# Nanobody variants against a trafficking protein particle complex subunit

The nanobody covered a mostly helical surface of its target, a trafficking protein particle complex subunit from Eumetazoa. The helical stretch presented leucine, histidine and tyrosine side chains at one end and acidic ones at the other, and a strand supplied a further tyrosine nearby.

Target sequence: MAVCVSVIGKENSPLYVWVGSGREELHLHYLAHTGLDVIQEKITSVTKTPGDTRDLYLGLLYATEEYKVFGYTTNTRIKFVIITDAANTTLRDNEIRMMFRRLHSLYTNVVCNPFYIPGHQISSREFDKGVAALVAGN

Starting nanobody: ELQLVESGGGLVQAGGSLTVSCAASGRTSGIRTMGWSRQAPGKERELVAVIFGDGSTEYADTVKGRFTISRDNAKNTLYLQMNSLKPEDTAMYYCAALWIGDGVYEYWGQGTQVTVSG

Here is the predicted structure of the unmutated complex.
């Protein structure tokens, strides 16, 4: 089950953080932000090769006893982090990948709104509903 | 290899202030994120303050506005300034660090006791 969904801007500022009900918010923020450091390590370690296109989905970044932390980066350096429970998860890699694709689509709709100021926190009822639907469809 | 040692705990009156410290030694260059957790008798540990590699900070709602986390990178020391202390802040305070290299590793100190009377 997904317990945290984060959208992080180019300067690594949090644009949106969702935490599941009854979860310790500071702990999940801590894990998500640490995921940014791992994303940066993965991006920096990728060497340019002819025809190589970076997969936006980075997969499992790291795990603790309680959680698994997954990463995704856009071509515009926006980062997404999804955290799931580590014990008894039913989410397969393809399902996590699909969750990120849905989140990317939701984000794209936000930035296409002419009233949204890029780099600012996301404040959108449509985005909130999209994230709620995304985590409910586990 | 990475070692964290807390100090500065003690007995303090309600409404008072106290600073606890955490000295890091060993493989400190891999430290990115540090934080303070606390454990009151009969309760689970809770993370109360975090300082990230970029210098930004976050706090639990129960301590926001009263506690300040800071780090001196030259001394490899993490601080927690605690003001307006309440009896419910009584706990063992633990320093934590996330070390990032070929994986992500979490290190903890042995803790320092803070007791708030009154």
């Amino acid at each position: 089950m997904a317990v945290c969904v984060s959208v992080i801007g180019k300067e690594n500022s949090p644009l949106y953080v969702w935490v599941g009900s009854g979860r310790e918010e500071l702990h999940l923020h801590y894990l998500a932000h640490t995921g940014l450091d791992v994303i940066q390590e993965k991006i920096t370690s990728v060497t340019k090769t002819p025809g190589d296109t970076r997969d936006l989905y980075l997969g499992l970044l790291y795990a603790t006893e309680e959680y698994k932390v997954f990463g995704y980066t856009t071509n515009t350096r926006i980062k997404f982090v999804i955290i799931t429970d580590a014990a008894n998860t039913t989410l397969r890699d393809n399902e996590i990948r699909m969750m990120f694709r849905r989140l990317h689509s939701l984000y794209t709709n936000v930035v296409c709104n002419p009233f949204y100021i890029p780099g600012h926190q996301i404040s959108s009822r449509e985005f909130d509903k999209g994230v709620a639907a995304l985590v409910a469809g586990n | 290899e990475l070692q964290l040692v807390e100090s500065g705990g003690g007995l303090v009156q309600a409404g008072g202030s106290l600073t606890v410290s955490c000295a890091a030694s060993g493989r400190t260059s891999g430290i990115r994120t540090m934080g303070w957790s606390r454990q009151a008798p009969g309760k689970e540990r809770e993370l109360v303050a975090v300082i990230f590699g970029d210098g930004s900070t976050e706090y639990a709602d129960t301590v926001k506005g009263r506690f300040t986390i800071s780090r001196d990178n030259a001394k490899n020391t993490l601080y927690l300034q605690m003001n307006s202390l309440k009896p419910e802040d009584t706990a063992m305070y633990y320093c934590a660090a996330l070390w990032i290299g070929d994986g992500v590793y979490e290190y903890w100190g042995q803790g320092t006791q803070v007791t708030v009377s009154g």

All structures and binding verdicts were computed predictions, with no experiment behind them. Residues are numbered sequentially along each chain, not by an antibody scheme.

In the starting design, binder T33 (CDR1), L47 (framework), V50 and F52 (CDR2), and L98 (CDR3) surrounded target Y30. Binder E58 lay against target L26 and H29, while binder I100 and V104 reached target D37 and Y62, respectively. Each round made one mutation in the current lead, meaning the best design so far, and was judged against it.

1. The F52D variant, modelled with the target, was seemingly a weaker binder than the starting design. The CDR2 phenylalanine had rested against target Y30 and H33. With aspartate, the nanobody could not be placed reliably, so there were no new contacts to interpret. A short, charged side chain was probably a poor substitute for a ring beside these aromatic residues. The starting design remained the current lead.

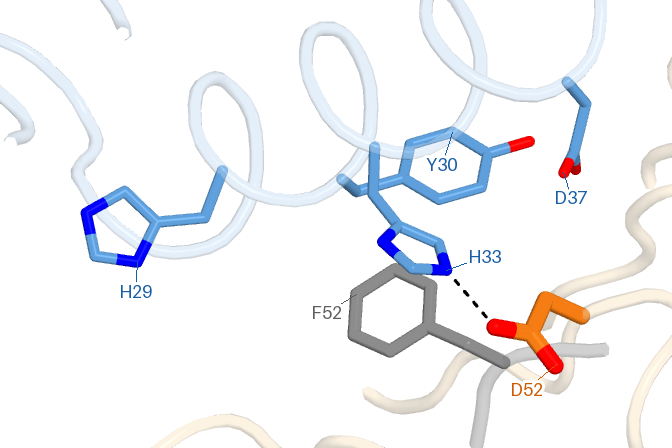
Close-up of F52D, with the old side chain in gray, the new one in orange and target H29, Y30, H33 and D37 in blue. The close-ups each come from a single predicted structure, whose polar contacts are dashed; some don't hold up in repeat predictions, and the text doesn't count them.

2. In silico, T33N was expected to raise affinity greatly. Threonine at this CDR1 position had only leaned on target Y30. Asparagine kept that contact and added hydrogen bonds to target T34 and D37. Its amide extends farther than a threonine hydroxyl and can both donate and accept hydrogen bonds, which likely suited this polar part of the helix. The variant became the current lead.

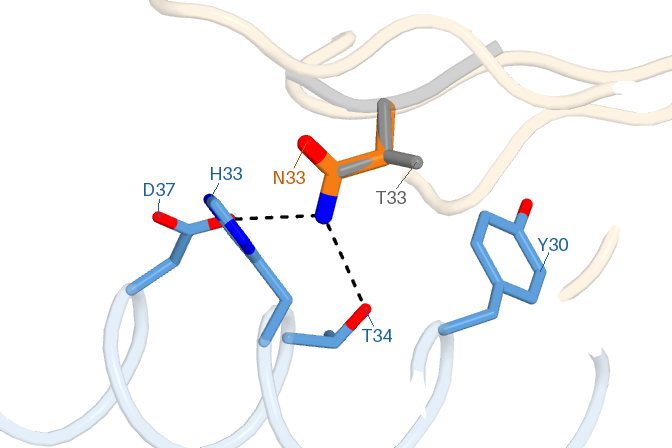
Close-up of T33N beside target Y30, H33, T34 and D37.

3. For F52Y, the predicted binding verdict was strongly favorable. Tyrosine met target Y30 and H33 just as phenylalanine had, and elsewhere binder R32 came into contact with target D37. No hydrogen bond to the target appeared for the added hydroxyl, so the contacts did not fully explain the size of the gain. Y52 was carried forward with N33.

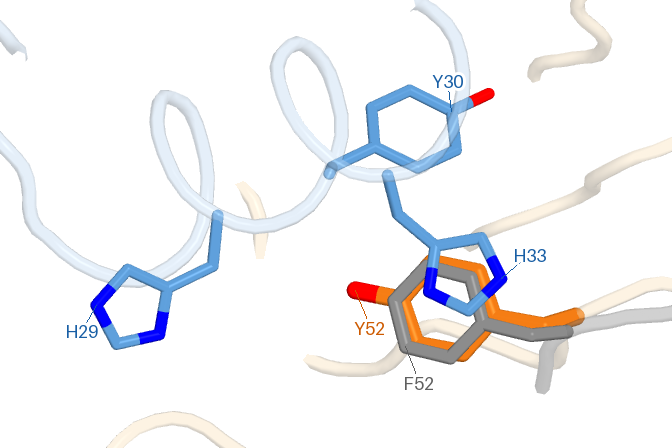
The F52Y site with target H29, Y30 and H33.

4. The computed affinity of L98M was classed as improved. Leucine in CDR3 had touched target Y30 and T34. Methionine retained both, reached target Y62 as well, and made a backbone hydrogen bond to Y30. Its longer, unbranched side chain may have fitted more easily between the tyrosines while staying nonpolar. The current lead now carried N33, Y52 and M98.

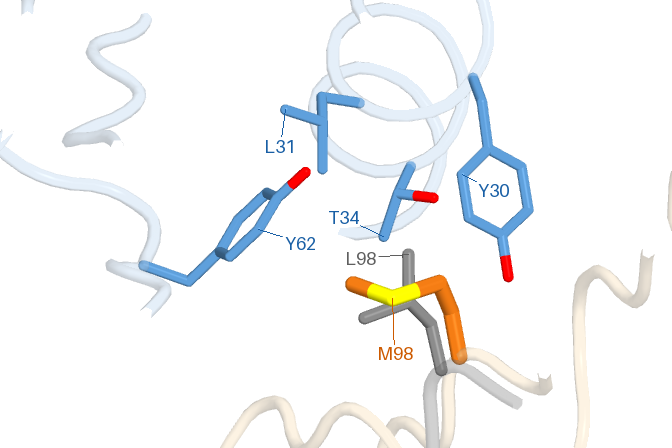
L98M shown among target Y30, L31, T34 and Y62.

5. Predicted affinity after V104T turned out essentially unchanged. Valine in CDR3 had contacted target Y62. Threonine, which has nearly the same shape, kept that contact and added target V38, which binder I100 also picked up. The extra contacts brought no clear benefit, and the current lead kept V104.

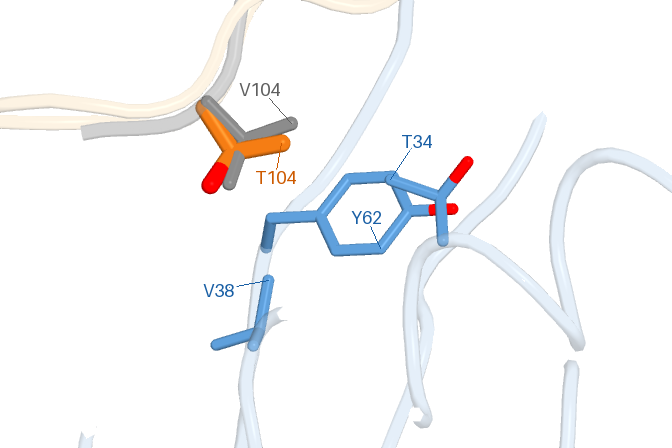
Close-up of V104T with target T34, V38 and Y62.

6. Modelled in the complex, the reversion N33T appeared to bind more weakly. Threonine still touched target Y30, but the hydrogen bonds to target T34 and D37 were gone, and binder Y52 lost its contact with Y30. Binder E46 also came close to the like-charged target E24. A new hydrogen bond from binder E106 to target Y30 apparently did not compensate, and N33 stayed.

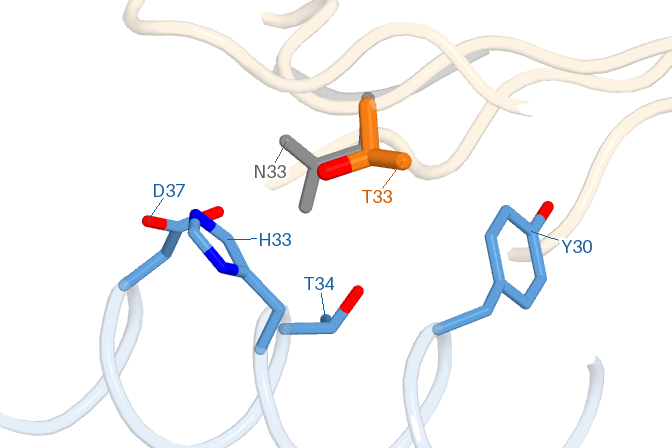
The N33T site with target Y30, H33, T34 and D37.

7. By computation, Y52A was expected to lower affinity sharply. Alanine still touched target H33 but no longer reached target Y30, and binder N33 lost its hydrogen bond to target D37. This suggested that the ring both supplied packing surface and helped hold the neighboring CDR1 contact in place. The current lead kept Y52.

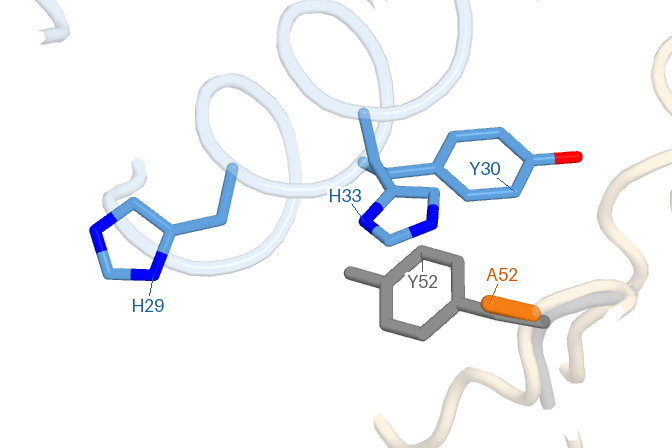
Y52A shown beside target H29, Y30 and H33.

8. The modelled binding verdict on M98Y was strongly unfavorable. Tyrosine lay against target Y30, L31 and T34, but lacked methionine's contact with target Y62 and its backbone hydrogen bond to Y30. Farther away, binder L47 lost a backbone hydrogen bond to target E24. A rigid ring here may have shifted the way the nanobody sat on the helix. M98 was retained.

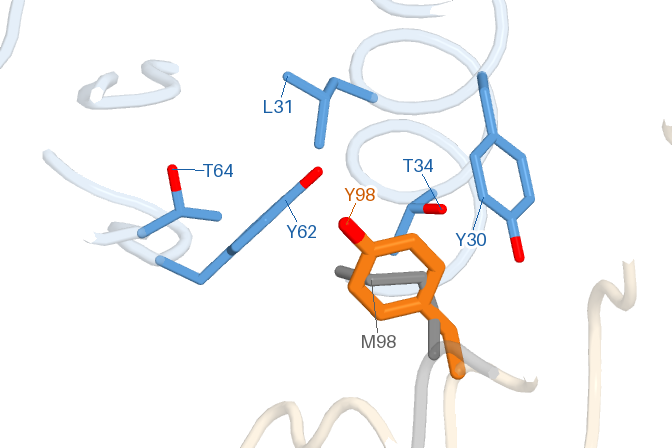
Close-up of M98Y among target Y30, L31, T34, Y62 and T64.

9. For V104E, predicted affinity was classed as about the same. Glutamate gave up valine's contact with target Y62 and found no stable partner. Meanwhile binder A97 gained a backbone hydrogen bond to target Y30, and binder M98 and I100 reached target L31 and V38, respectively. Either these offset the loss or position 104 had contributed little. The mutation was not carried forward.

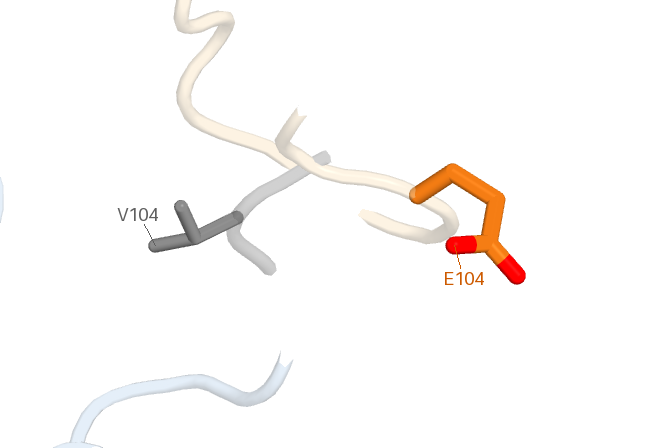
Close-up of V104E, with the old binder laid onto the new pose and no target residue near enough to draw.

10. Computed affinity following N33A came out lower. Alanine preserved the contact with target Y30, but its methyl group could not hydrogen bond to target T34 or D37. Binder M98 gained a contact with target L31, and binder E106 a hydrogen bond to target H27. As with threonine, gains elsewhere did not seem to replace the bonds made by asparagine, which stayed in the current lead.

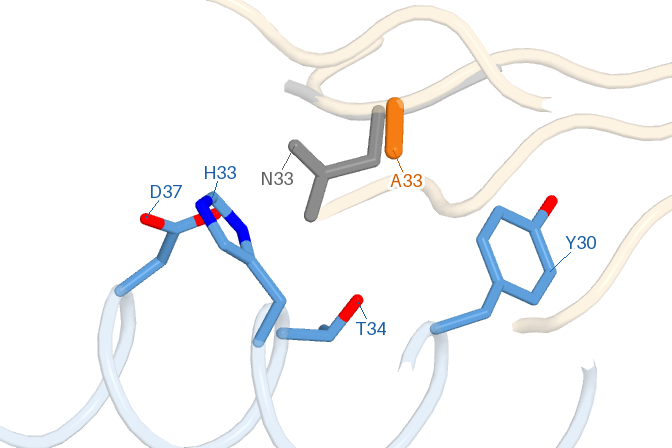
N33A shown with target Y30, H33, T34 and D37.

11. In the modelled complex, the Y52S variant looked like a much weaker binder. Serine touched target H33 but, like alanine, fell short of target Y30. A hydroxyl without the ring beneath it was apparently no replacement for tyrosine, and the current lead was unchanged.

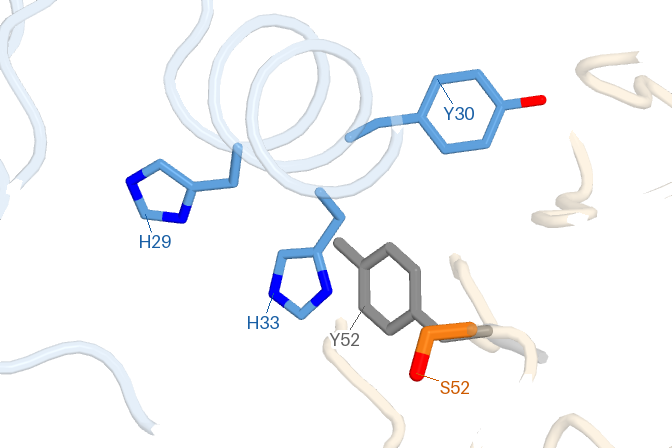
Close-up of Y52S next to target H29, Y30 and H33.

12. In silico, M98W was expected to reduce affinity greatly. Tryptophan touched and hydrogen bonded to target Y30, but lost methionine's contacts with target T34 and Y62. Binder V104 picked up T34, while binder L47 and E58 lost their packing against target H27 and H29, respectively, and binder E46 approached the acidic target E24. Such scattered changes suggested that the bulky indole disturbed the wider fit. M98 stayed.

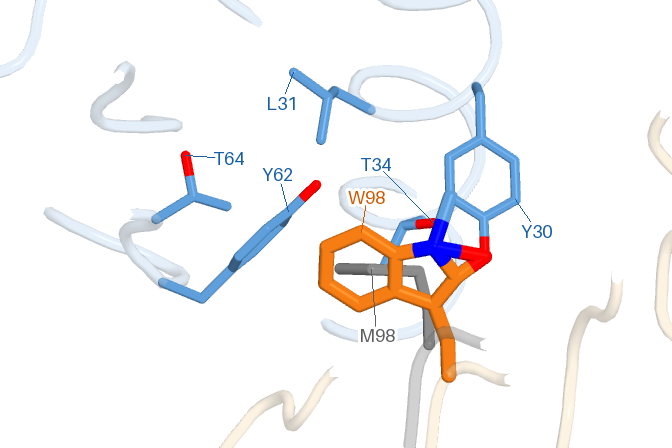
The M98W site with target Y30, L31, T34, Y62 and T64.

13. For Y52L, the computed verdict on binding was strongly unfavorable. Leucine kept the contact with target H33 and lost the one with target Y30, and binder E58 came away from target L26. A sizeable hydrophobic side chain thus seemed insufficient, perhaps because spanning both target residues required a flat aromatic ring. The current lead again kept Y52.

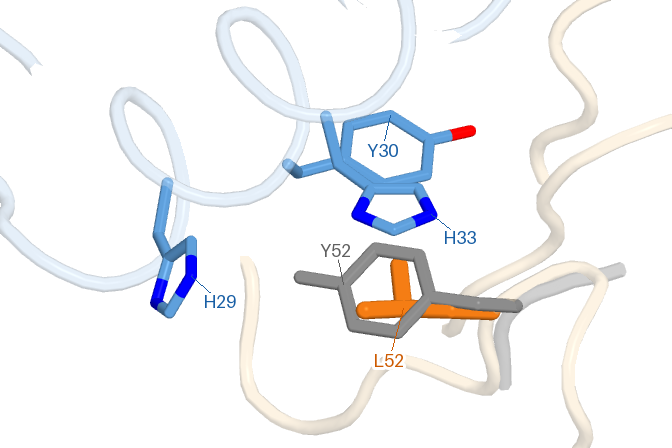
Y52L shown alongside target H29, Y30 and H33.

14. The predicted affinity of E58I was classed as severely compromised. The CDR2 glutamate had rested against target L26 and H29 and hydrogen bonded to the histidine, whereas isoleucine kept only L26. Glutamate probably suited this mixed patch because it offered methylene groups to the leucine and a carboxylate to the histidine. E58 survived the round, since a new contact between binder M98 and target L31 did not make up the difference.

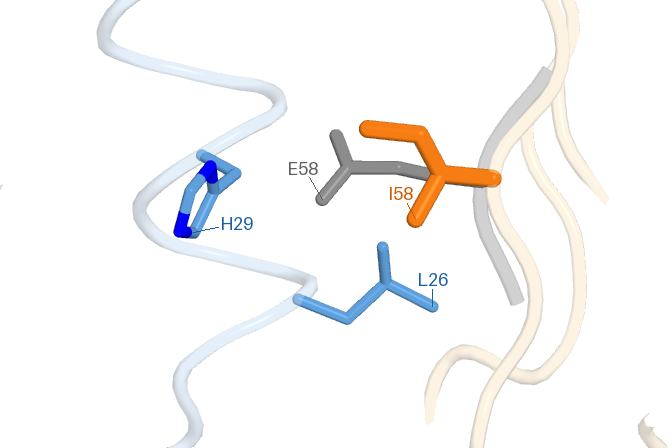
Close-up of E58I with target L26 and H29.

15. Modelled affinity after A96L turned out much the same. Alanine at the base of CDR3 had only grazed target Y30, and leucine made fuller contact with it. There was apparently room for the larger side chain, but more packing on an already well-surrounded tyrosine gave no clear advantage. The current lead kept A96.

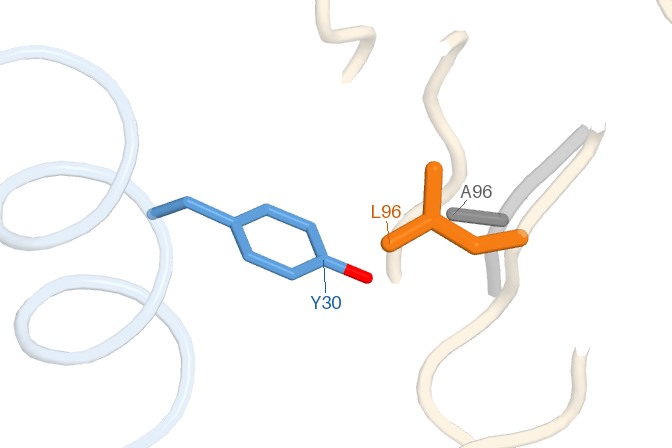
The A96L site beside target Y30.

16. The M98D variant, modelled with the target, was seemingly a far weaker binder. Methionine had bridged target Y30, T34 and Y62. With aspartate, no dependable binding arrangement emerged, so its contacts could not be assessed. The likely problem was a short, charged group in a largely nonpolar space, where shedding water would be costly. M98 was kept.

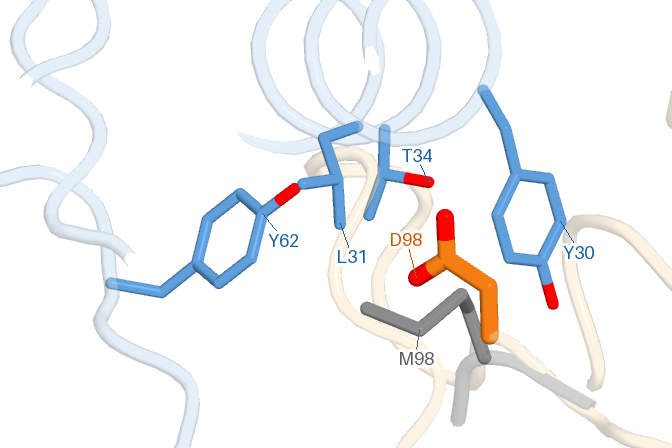
Close-up of M98D, with the variant laid onto the earlier design's pose beside target Y30, L31, T34 and Y62.

The best design overall was the one from round 4, carrying T33N, F52Y and L98M. It was predicted to bind far better than the starting design, and its interface was modelled with confidence.

Final nanobody: ELQLVESGGGLVQAGGSLTVSCAASGRTSGIRNMGWSRQAPGKERELVAVIYGDGSTEYADTVKGRFTISRDNAKNTLYLQMNSLKPEDTAMYYCAAMWIGDGVYEYWGQGTQVTVSG

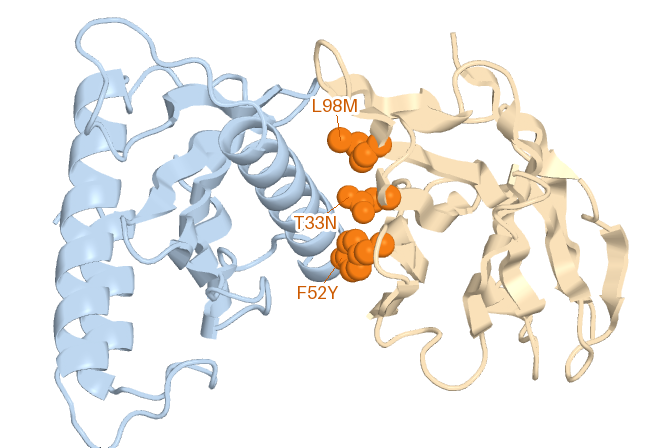
The whole final complex, with the target in pale blue, the binder in pale orange and the side chains that differ from the start as orange spheres.

Taken together, the predictions favored a binder that enclosed target Y30 and satisfied the polar residues on either side of it. At binder position 33 they favored asparagine, which hydrogen bonded to target T34 and D37. Position 52 called for an aromatic ring across target Y30 and H33, with tyrosine well ahead of phenylalanine. Position 98 did best with a flexible nonpolar chain, methionine, that extended to target Y62. At position 58, glutamate with its hydrogen bond to target H29 was strongly preferred over isoleucine, the only alternative tried.

Around these positions, binder L47 and V50 covered target L26 and Y30, binder I100 met target T34 and D37, and binder R32 formed salt bridges with target D37 and E41. None of these binder residues was mutated, so their importance was untested. The mutations tried at binder positions 96 and 104 made little difference, even when they added contacts. The predictions argued against threonine or alanine at 33, non-aromatic side chains at 52, bulky rings at 98, and aspartate at either 52 or 98.